Engineer: The target is the bacterial nucleoid-associated protein A2Z34_04375: MPNYGGLDMQKLMKQAQDIQKKAAEMQESLKEIVVETTSGGGMVTVKISGAEEIVDIKIDKQVIDPEDKAMLEELIIAAVNEAIKKAKKVAEKEMAKVTGGIKLPGM
The starting minibinder is: SPEDEEDFKRLQELLPDLKALVRAVKARGDSDEARQFVKILNSKIDTVERLLKNGGQPAVIKFWVEQLDGFMETVASM

The predicted pose of the binder on its target:
């Protein structure tokens, strides 16, 4: 079969399908990984997936005080920011497993 | 970060390249194979457009940049 115009559609379709398969595997793996962070010595606990979706927040009753909402807000911010940081690291590690983890010069 | 910004910019640049490829495939004919390939390419375009519009995790954007760069390099080598 002649290869008109220099495009090998079968080769390109296979490569594009392989990309889609890798993307699906990556997304499934990220959603399945859950990490946990705390602030205030456990007063606020946040669970987040590798896909950066918060899946649970638990707040100890001791920090629920109408007269000091600023403390609760600070503890939530601290736990959520740490959760996002952990989720990013887990996603980076999982991506390295899927893509082979090639390092580039200057990185 | 600078690397994250560069990846996002690269994803923006890939979008017109993918769209041009769709046009080139359509111009070659309307076979079942060509229609299936266009469907696959449009799926990739839709993914890129969603990432550009809504954002995404830096690791996910980097994945798509690396995969689509490699794909377009294969196209260019033909």
């Amino acid at each position: 079969m002649p290869n008109y115009g220099g495009l090998d559609m079968q080769k390109l379709m296979k490569q594009a399908q392989d990309i889609q398969k890798k993307a699906a595997e990556m997304q499934e793996s990220l959603k399945e990984i859950v990490v946990e962070t705390t602030s205030g010595g456990g007063m606020v606990t946040v669970k987040i997936s590798g896909a950066e979706e918060i899946v649970d927040i638990k707040i100890d009753k001791q920090v629920i005080d109408p007269e000091d909402k600023a403390m609760l807000e600070e503890l939530i911010i601290a736990a959520v920011n740490e959760a996002i940081k952990k989720a990013k690291k887990v996603a980076e590690k999982e991506m390295a497993k899927v893509t082979g983890g090639i390092k580039l010069p200057g990185m | 970060s600078p690397e994250d910004e560069e990846d996002f910019k690269r994803l923006q640049e890939l979008l017109p390249d993918l769209k041009a490829l769709v046009r080139a495939v359509k111009a070659r004919g309307d076979s079942d194979e060509a229609r299936q390939f266009v469907k696959i390419l449009n799926s990739k375009i839709d993914t890129v457009e969603r990432l550009l519009k809504n954002g995404g995790q830096p690791a996910v954007i980097k994945f798509w940049v690396e995969q689509l760069d490699g794909f377009m390099e294969t196209v260019a080598s033909m």

Analyst: All structures and changes in binding discussed here are predictions, not measurements.

Engineer: The first mutant carries R28A, F71L and V75D. Binder Arg28 hydrogen-bonds to the target's Tyr4 backbone and touches Gly5 and Leu7. Binder Phe71 covers target Leu12, Gln15 and Ala16, and Val75 meets Leu12.

Analyst: The calculation rates it about even, so the starting design remains the incumbent. Leu71 keeps the ring's partners, Ala28 touches target Tyr4, and Asp75 hydrogen-bonds to that tyrosine while staying against Leu12. Gains and losses may cancel.

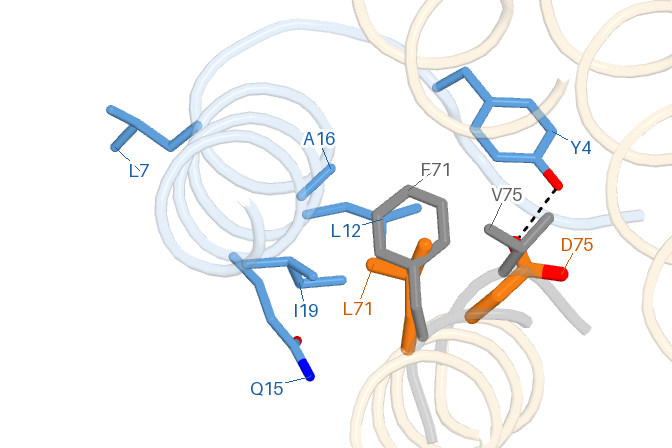
F71L and V75D near target Tyr4, Leu12, Gln15 and Ala16, with old side chains gray, new ones orange and target residues blue. Throughout, dashed lines are the polar contacts of just the one model drawn; the discussion ignores those that don't recur across predictions.

Engineer: What about R28M, A34Q and Q57K? Besides Arg28, these replace binder Ala34, against target Met9, and the loop residue Gln57, which hydrogen-bonds to target Glu52 and the Gly50 backbone and touches Ala51.

Analyst: The calculation strongly disfavors them. No reliable complex emerges, so contacts cannot show which mutation is responsible.

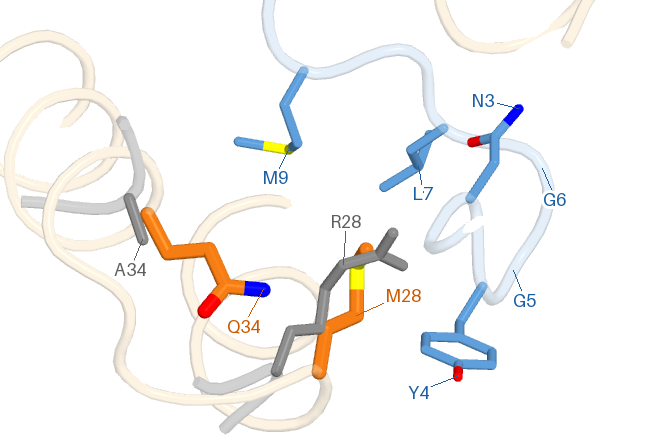
R28M and A34Q near the target's Asn3 to Leu7 stretch and Met9.

Engineer: Next come F37N, Q57A and F63H. Gln57 changes along with binder Phe37, which lies on target Met9, Leu12 and Met13, and binder Phe63, which sits among target Lys22, Ala23, Met26, Met95 and Thr99.

Analyst: This is heavily disfavored, and the binder's placement is uncertain. Putting polar groups in place of both phenyl rings plausibly costs hydrophobic burial, though losing Gln57 could contribute.

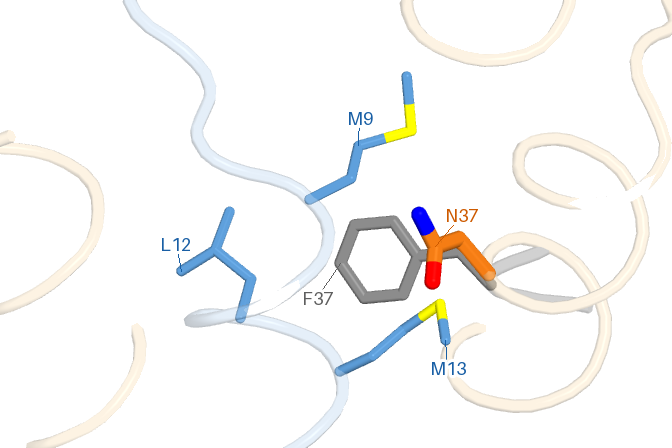
F37N by target Met9, Leu12 and Met13, with the mutant laid onto the earlier pose.

Engineer: And Q67M, F71W and M78Q? Binder Gln67 touches target Ile19, Phe71 covers the Leu12 patch, and the terminal Met78 meets target Leu7, Asp8, Lys11 and Leu12.

Analyst: The calculation favors this mutant, and it becomes the incumbent. Met67 reaches target Thr99 as well as Ile19. Trp71 adds Ile19 and a hydrogen bond to the Leu12 backbone, while Gln78 retains Leu7. Better nonpolar coverage around Ile19 may explain the gain, but no mutation is isolated.

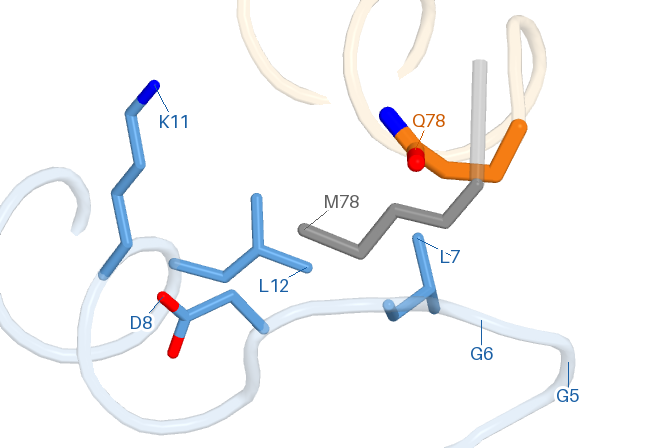
M78Q beside target Leu7, Asp8, Lys11 and Leu12.

Engineer: R28E reverses a charge in the binder's first helix, where the arginine now rests against target Tyr4.

Analyst: It is neither favored nor disfavored, and the incumbent stays. Glu28 touches the same tyrosine, suggesting that charge matters little here.

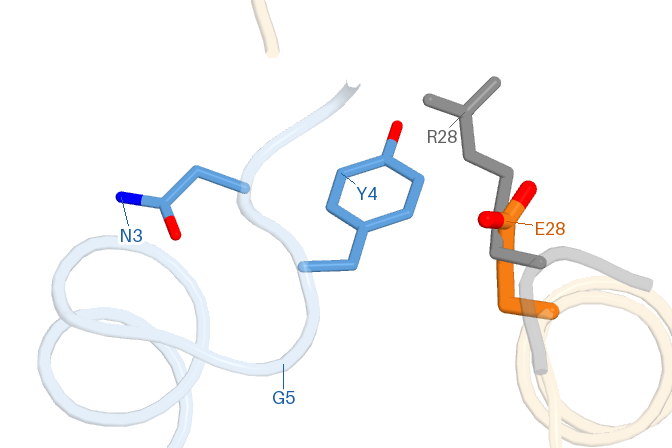
R28E near target Asn3, Tyr4 and Gly5.

Engineer: How do F37N, K44Q and F63K fare? Binder Phe37 covers target Met9, Leu12 and Met13, Lys44 hydrogen-bonds to target Gln20, and Phe63 spans the groove from target Ile19 to Thr99.

Analyst: They are disfavored by the calculation. The binder shifts, Asn37 keeps only Met13, and Gln44 bonds to the target's Ala16 backbone. Lys63 reaches Met26, Met95 and Val98 and bonds to the Met95 backbone, but leaves Ile19, Lys22 and Ala23. The new hydrogen bonds probably cannot repay the lost aromatic packing.

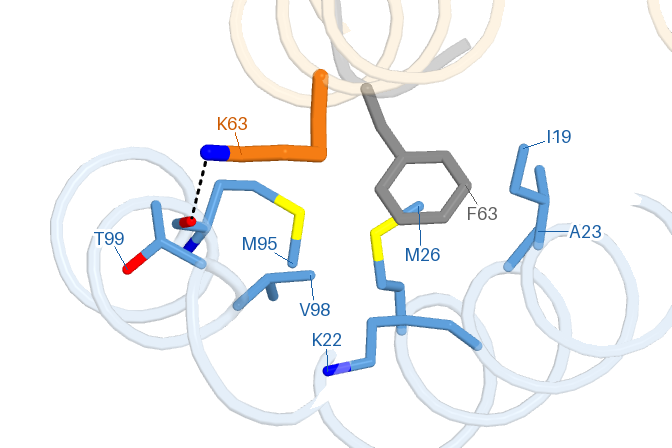
F63K among target Ile19, Ala23, Met26, Met95 and Val98.

Engineer: What does E73Y do? Binder Glu73, in the third helix, only grazes target Pro105 and Met107.

Analyst: The prediction hardly moves, so it is not kept. Tyr73 finds no lasting partner, presumably because it lies outside the main interface.

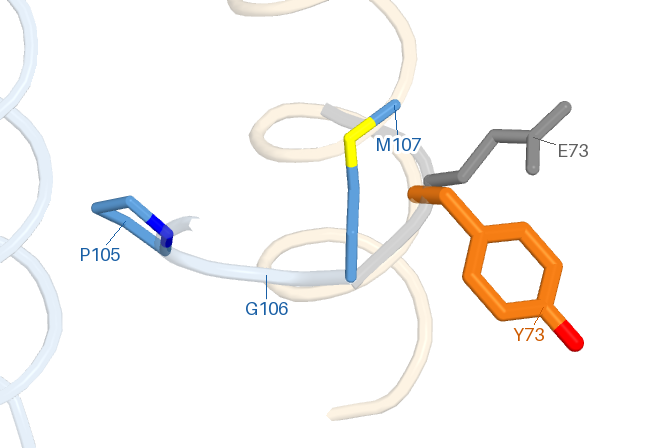
E73Y near target Pro105, Gly106 and Met107.

Engineer: Consider E66D, M67T and L68V. Binder Glu66 touches target Leu104, Met67 bridges target Ile19 and Thr99, and Leu68 has no consistent target contact.

Analyst: These are strongly disfavored. Asp66 only brushes Leu104, Thr67 trades Thr99 for Leu104, and Val68 stays off the target. Threonine and valine branch close to the backbone and suit helices poorly, so the third helix itself may suffer.

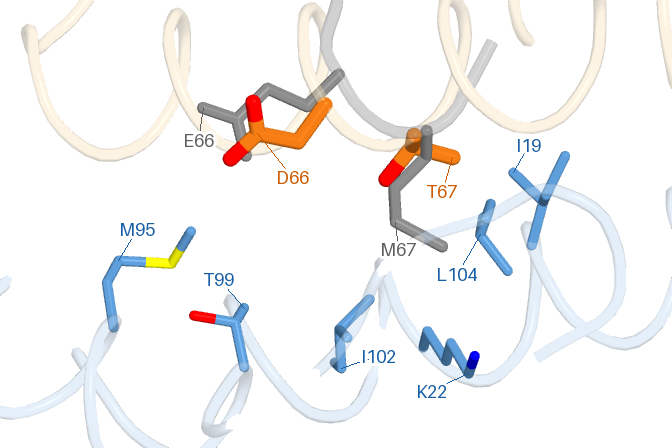
M67T and E66D near target Ile19, Thr99 and Leu104.

Engineer: A59V enlarges a residue near the start of that helix, where the alanine touches target Ala91.

Analyst: Favored by the calculation, this becomes the incumbent. Val59 keeps Ala91 and also reaches target Met95. As the only mutation, it earns the credit, probably by filling spare hydrophobic space well enough to outweigh valine's lower helix preference.

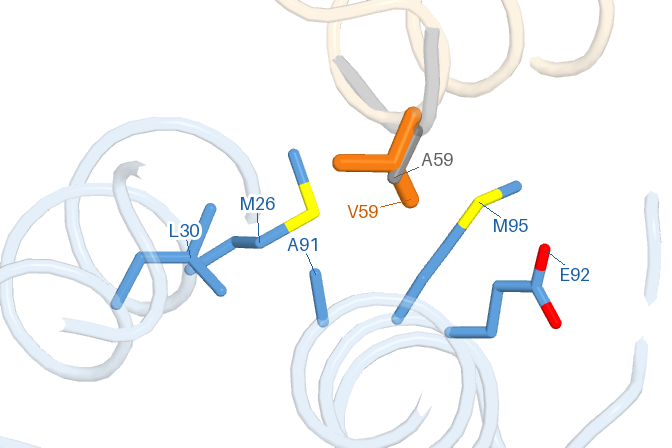
A59V by target Met26, Ala91 and Met95.

Engineer: What about Q78F? Binder Gln78 touches target Leu7 and hydrogen-bonds to the Asp8 backbone.

Analyst: The result is essentially level, and Gln78 stays. The ring lies against Asp8 without the hydrogen bond, and this chain end seems to offer it no useful pocket.

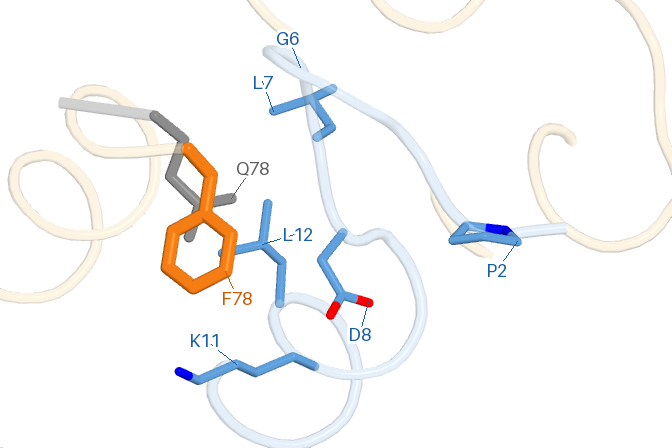
Q78F near target Leu7, Asp8, Lys11 and Leu12.

Engineer: Now take Q57L, W71S and V75R. Binder Gln57 holds the target's Gly50 backbone and Ala51, Trp71 covers target Leu12, Gln15, Ala16 and Ile19, and Val75 adjoins Leu12.

Analyst: The calculation disfavors this sharply and yields no dependable binding arrangement. Serine would leave a nonpolar patch uncovered, and leucine's side chain cannot make glutamine's hydrogen bond, but the blame cannot be divided.

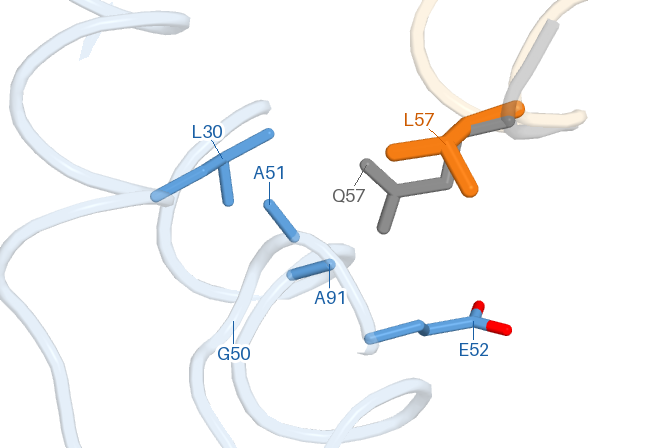
Q57L by target Gly50, Ala51 and Glu52, with the mutant laid onto the earlier pose.

Engineer: And R28K, A34D and Q36H? Binder Arg28 here bonds to the target's Gly5 backbone and touches Met9. Ala34 skims Met9, and Gln36 lies against target Met13.

Analyst: The calculation shows no real preference, leaving the incumbent in place. Lys28 moves to target Tyr4, Asp34 brushes Tyr4 and Met9, and His36 keeps Met13. This edge appears to tolerate varied polar residues.

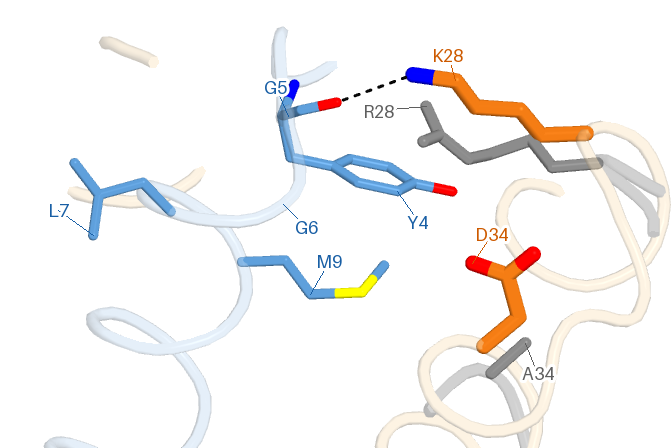
R28K and A34D near target Tyr4, Gly5 and Met9.

Engineer: K62V replaces a third-helix lysine that rests on target Met95.

Analyst: That is disfavored. Val62 scarcely reaches the methionine. Lysine's long carbon chain probably supplies packing while its charge stays in water, so a more hydrophobic residue need not make a better contact.

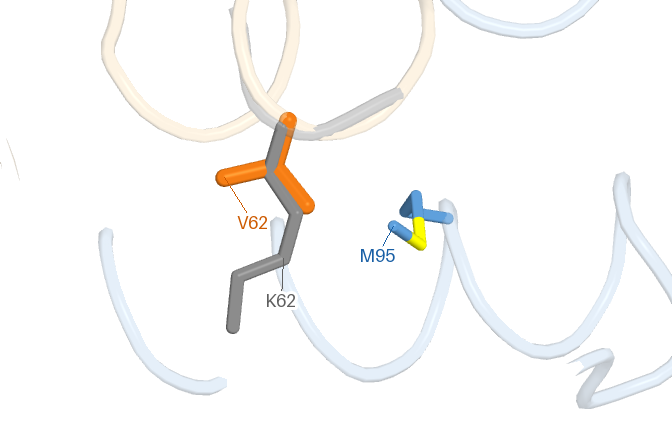
K62V beside target Met95.

Engineer: What of F37L, K62L and Q78N? Binder Phe37 covers target Met9, Leu12 and Met13, Lys62 meets Met95, and Gln78 holds Leu7 and the Asp8 backbone.

Analyst: The calculation disfavors the combination. Leu37 loses Met9, Leu62 has no stable target contact, and Asn78 only grazes target Gly6. Each replacement is shorter, so lost reach is a plausible shared cause.

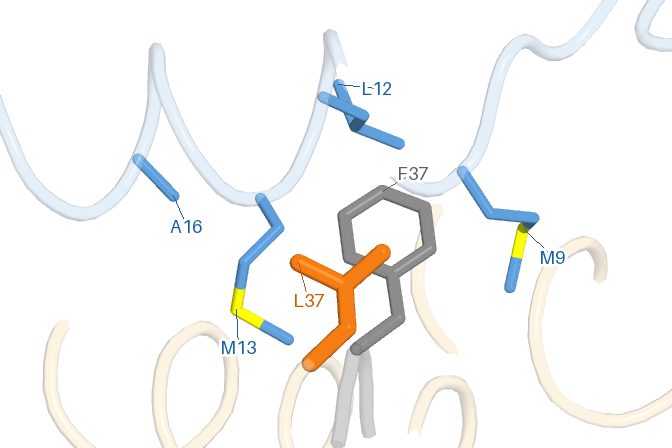
F37L by target Met9, Leu12, Met13 and Ala16.

Engineer: Then there are E33R, F63Y and S77D. Binder Glu33 touches target Met9 and Met13, Phe63 fills the groove between target Ile19 and Met95, and Ser77 has no regular partner.

Analyst: It comes out about even and is not carried forward. Tyr63 preserves the ring's contacts and adds hydrogen bonds to the target's Ile19 and Ala23 backbone. Arg33 keeps Met9 and bonds to the Gly6 backbone, while Asp77 skims target Gly106. The groove seems to accept tyrosine, though the added bonds bring no net predicted gain.

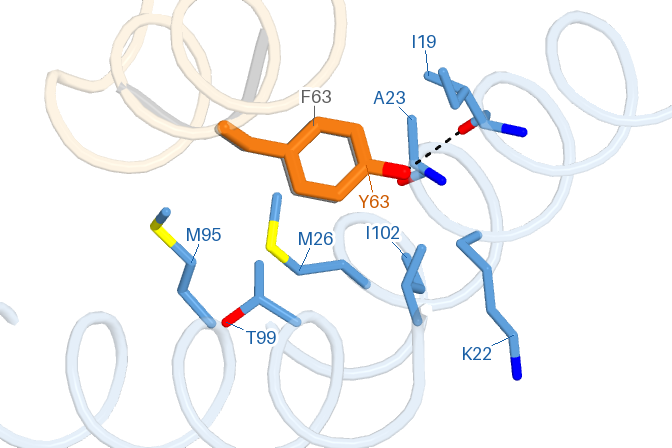
F63Y among target Ile19, Lys22, Ala23, Met26, Met95 and Thr99.

Engineer: How about I40V, M67Q and G70A? Binder Ile40 touches target Met13 and Gln17, Met67 meets Ile19 and Thr99, and Gly70 lightly brushes target Leu104.

Analyst: Neither version is clearly favored, so the incumbent holds. Val40 loses Gln17, Gln67 loses Thr99, and Ala70 picks up target Met107. Either those losses matter little, or alanine's helix stabilization offsets them.

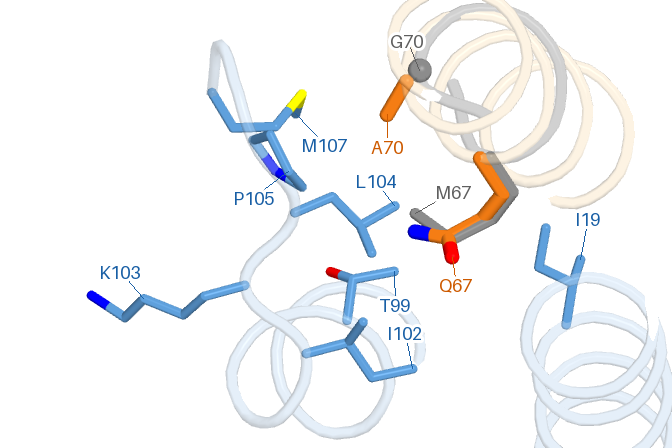
M67Q and G70A near target Ile19, Thr99, Leu104 and Met107.

Engineer: Next are F63V, T74I and Q78F. Binder Phe63 occupies its groove, Thr74 grazes target Leu12 and Gln15, and Gln78 holds target Leu7 and Asp8.

Analyst: This mutant is disfavored by a wide margin. Val63 keeps target Ala23, Met26 and Met95 but loses Ile19, Lys22 and Thr99. Ile74 meets target Leu104 and Pro105, and Phe78 meets Leu7 and Leu12. Since Q78F alone is neutral, an underfilled groove is the leading suspect, although T74I may contribute.

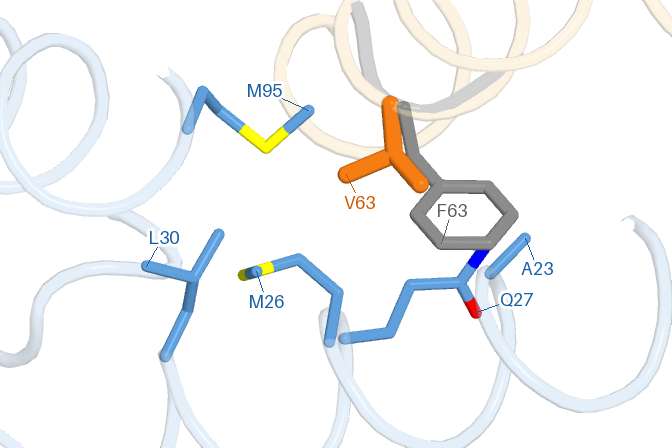
F63V by target Ala23, Met26 and Met95, with the old binder laid onto the new pose.

Engineer: And L21M, Q57L and F63I? Binder Leu21 touches target Tyr4, Gln57 bonds to the target's Gly50 backbone, and Phe63 lies between the target's helices.

Analyst: The calculation strongly disfavors them. The binder shifts, Met21 comes away from the target, and Leu57 keeps Ala51 without the hydrogen bond. Ile63 loses the same partners as valine, suggesting that hydrophobicity alone cannot replace the broad ring, although the Gln57 loss confounds this.

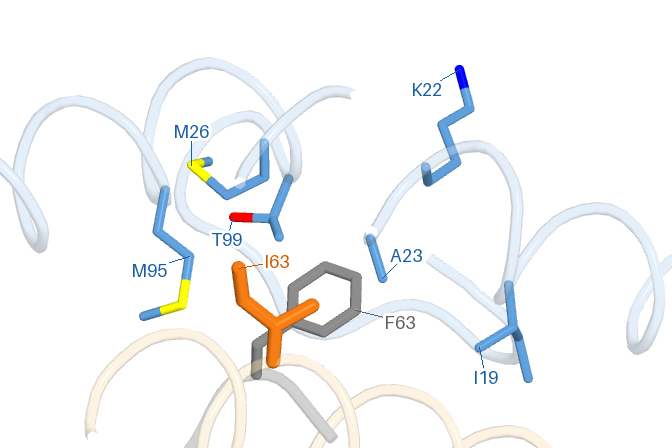
F63I among target Ile19, Ala23, Met26, Met95 and Thr99.

Engineer: What happens with I40T, K44I and W71F? Binder Ile40 touches target Met13 and Gln17, Lys44 meets Ala16 and hydrogen-bonds to Gln20, and Trp71 covers the patch from target Leu12 to Ile19, bonding to the Leu12 backbone.

Analyst: The calculation favors it, making it the incumbent. Thr40 moves to Ala16, Ile44 lies against Ala16 and Gln20, and Phe71 keeps tryptophan's partners without its hydrogen bond. Binder Ser43 now bonds to target Gln20, and Thr74 to Gln15. A snugger fit around Ala16 may be the reason, but the mutations share the credit.

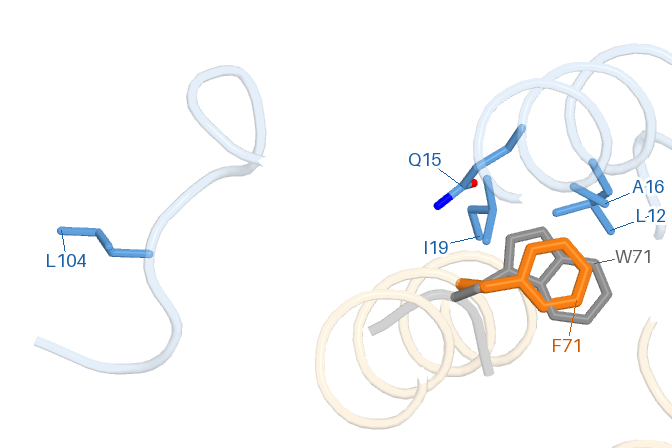
W71F by target Leu12, Gln15, Ala16 and Ile19.

Engineer: Which design is best overall?

Analyst: That last incumbent, which the calculation strongly favors over the start and places with confidence. It carries I40T, K44I, A59V, Q67M and M78Q, with position 71 back at phenylalanine.
Its sequence is: SPEDEEDFKRLQELLPDLKALVRAVKARGDSDEARQFVKTLNSIIDTVERLLKNGGQPVVIKFWVEMLDGFMETVASQ

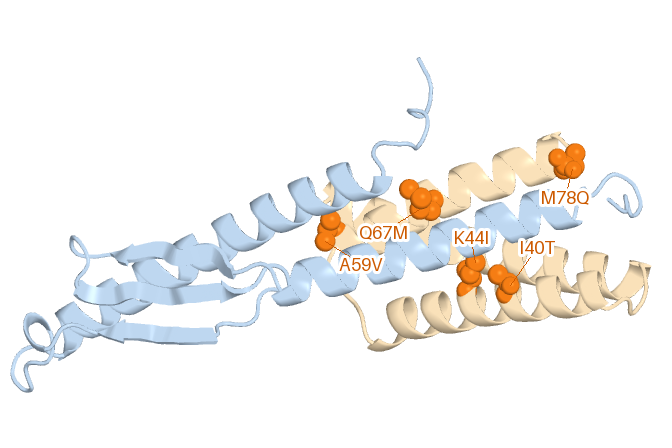
The final complex, with the target pale blue, the binder pale orange and side chains that differ from the start as orange spheres.

Engineer: So what does this target want from a binder?

Analyst: The predictions favor broad nonpolar coverage of its helices. Binder position 63 suits phenylalanine or tyrosine, spanning target Ile19, Ala23, Met26, Met95 and Thr99. Phe37 covers target Met9, Leu12 and Met13, and position 71 takes a bulky hydrophobe over target Leu12 through Ile19. Beside target Met95, valine at 59 and the long lysine at 62 have the clearest support, each from a single mutation.

Thr40 and Ile44 near target Ala16, and Met67 on Ile19, are favored only within combinations. Gln57, bonded to the target's Gly50 backbone, is worth keeping because every mutant lacking it is strongly disfavored, though it never changes alone. Binder positions 28, 73 and 78 look more permissive.

The predictions argue against shrinking the rings at 37 and 63, serine at 71, shortening Lys62, and the combination that puts threonine and valine at 67 and 68. Extra hydrogen bonds do not appear to make up for lost packing at these hydrophobic sites.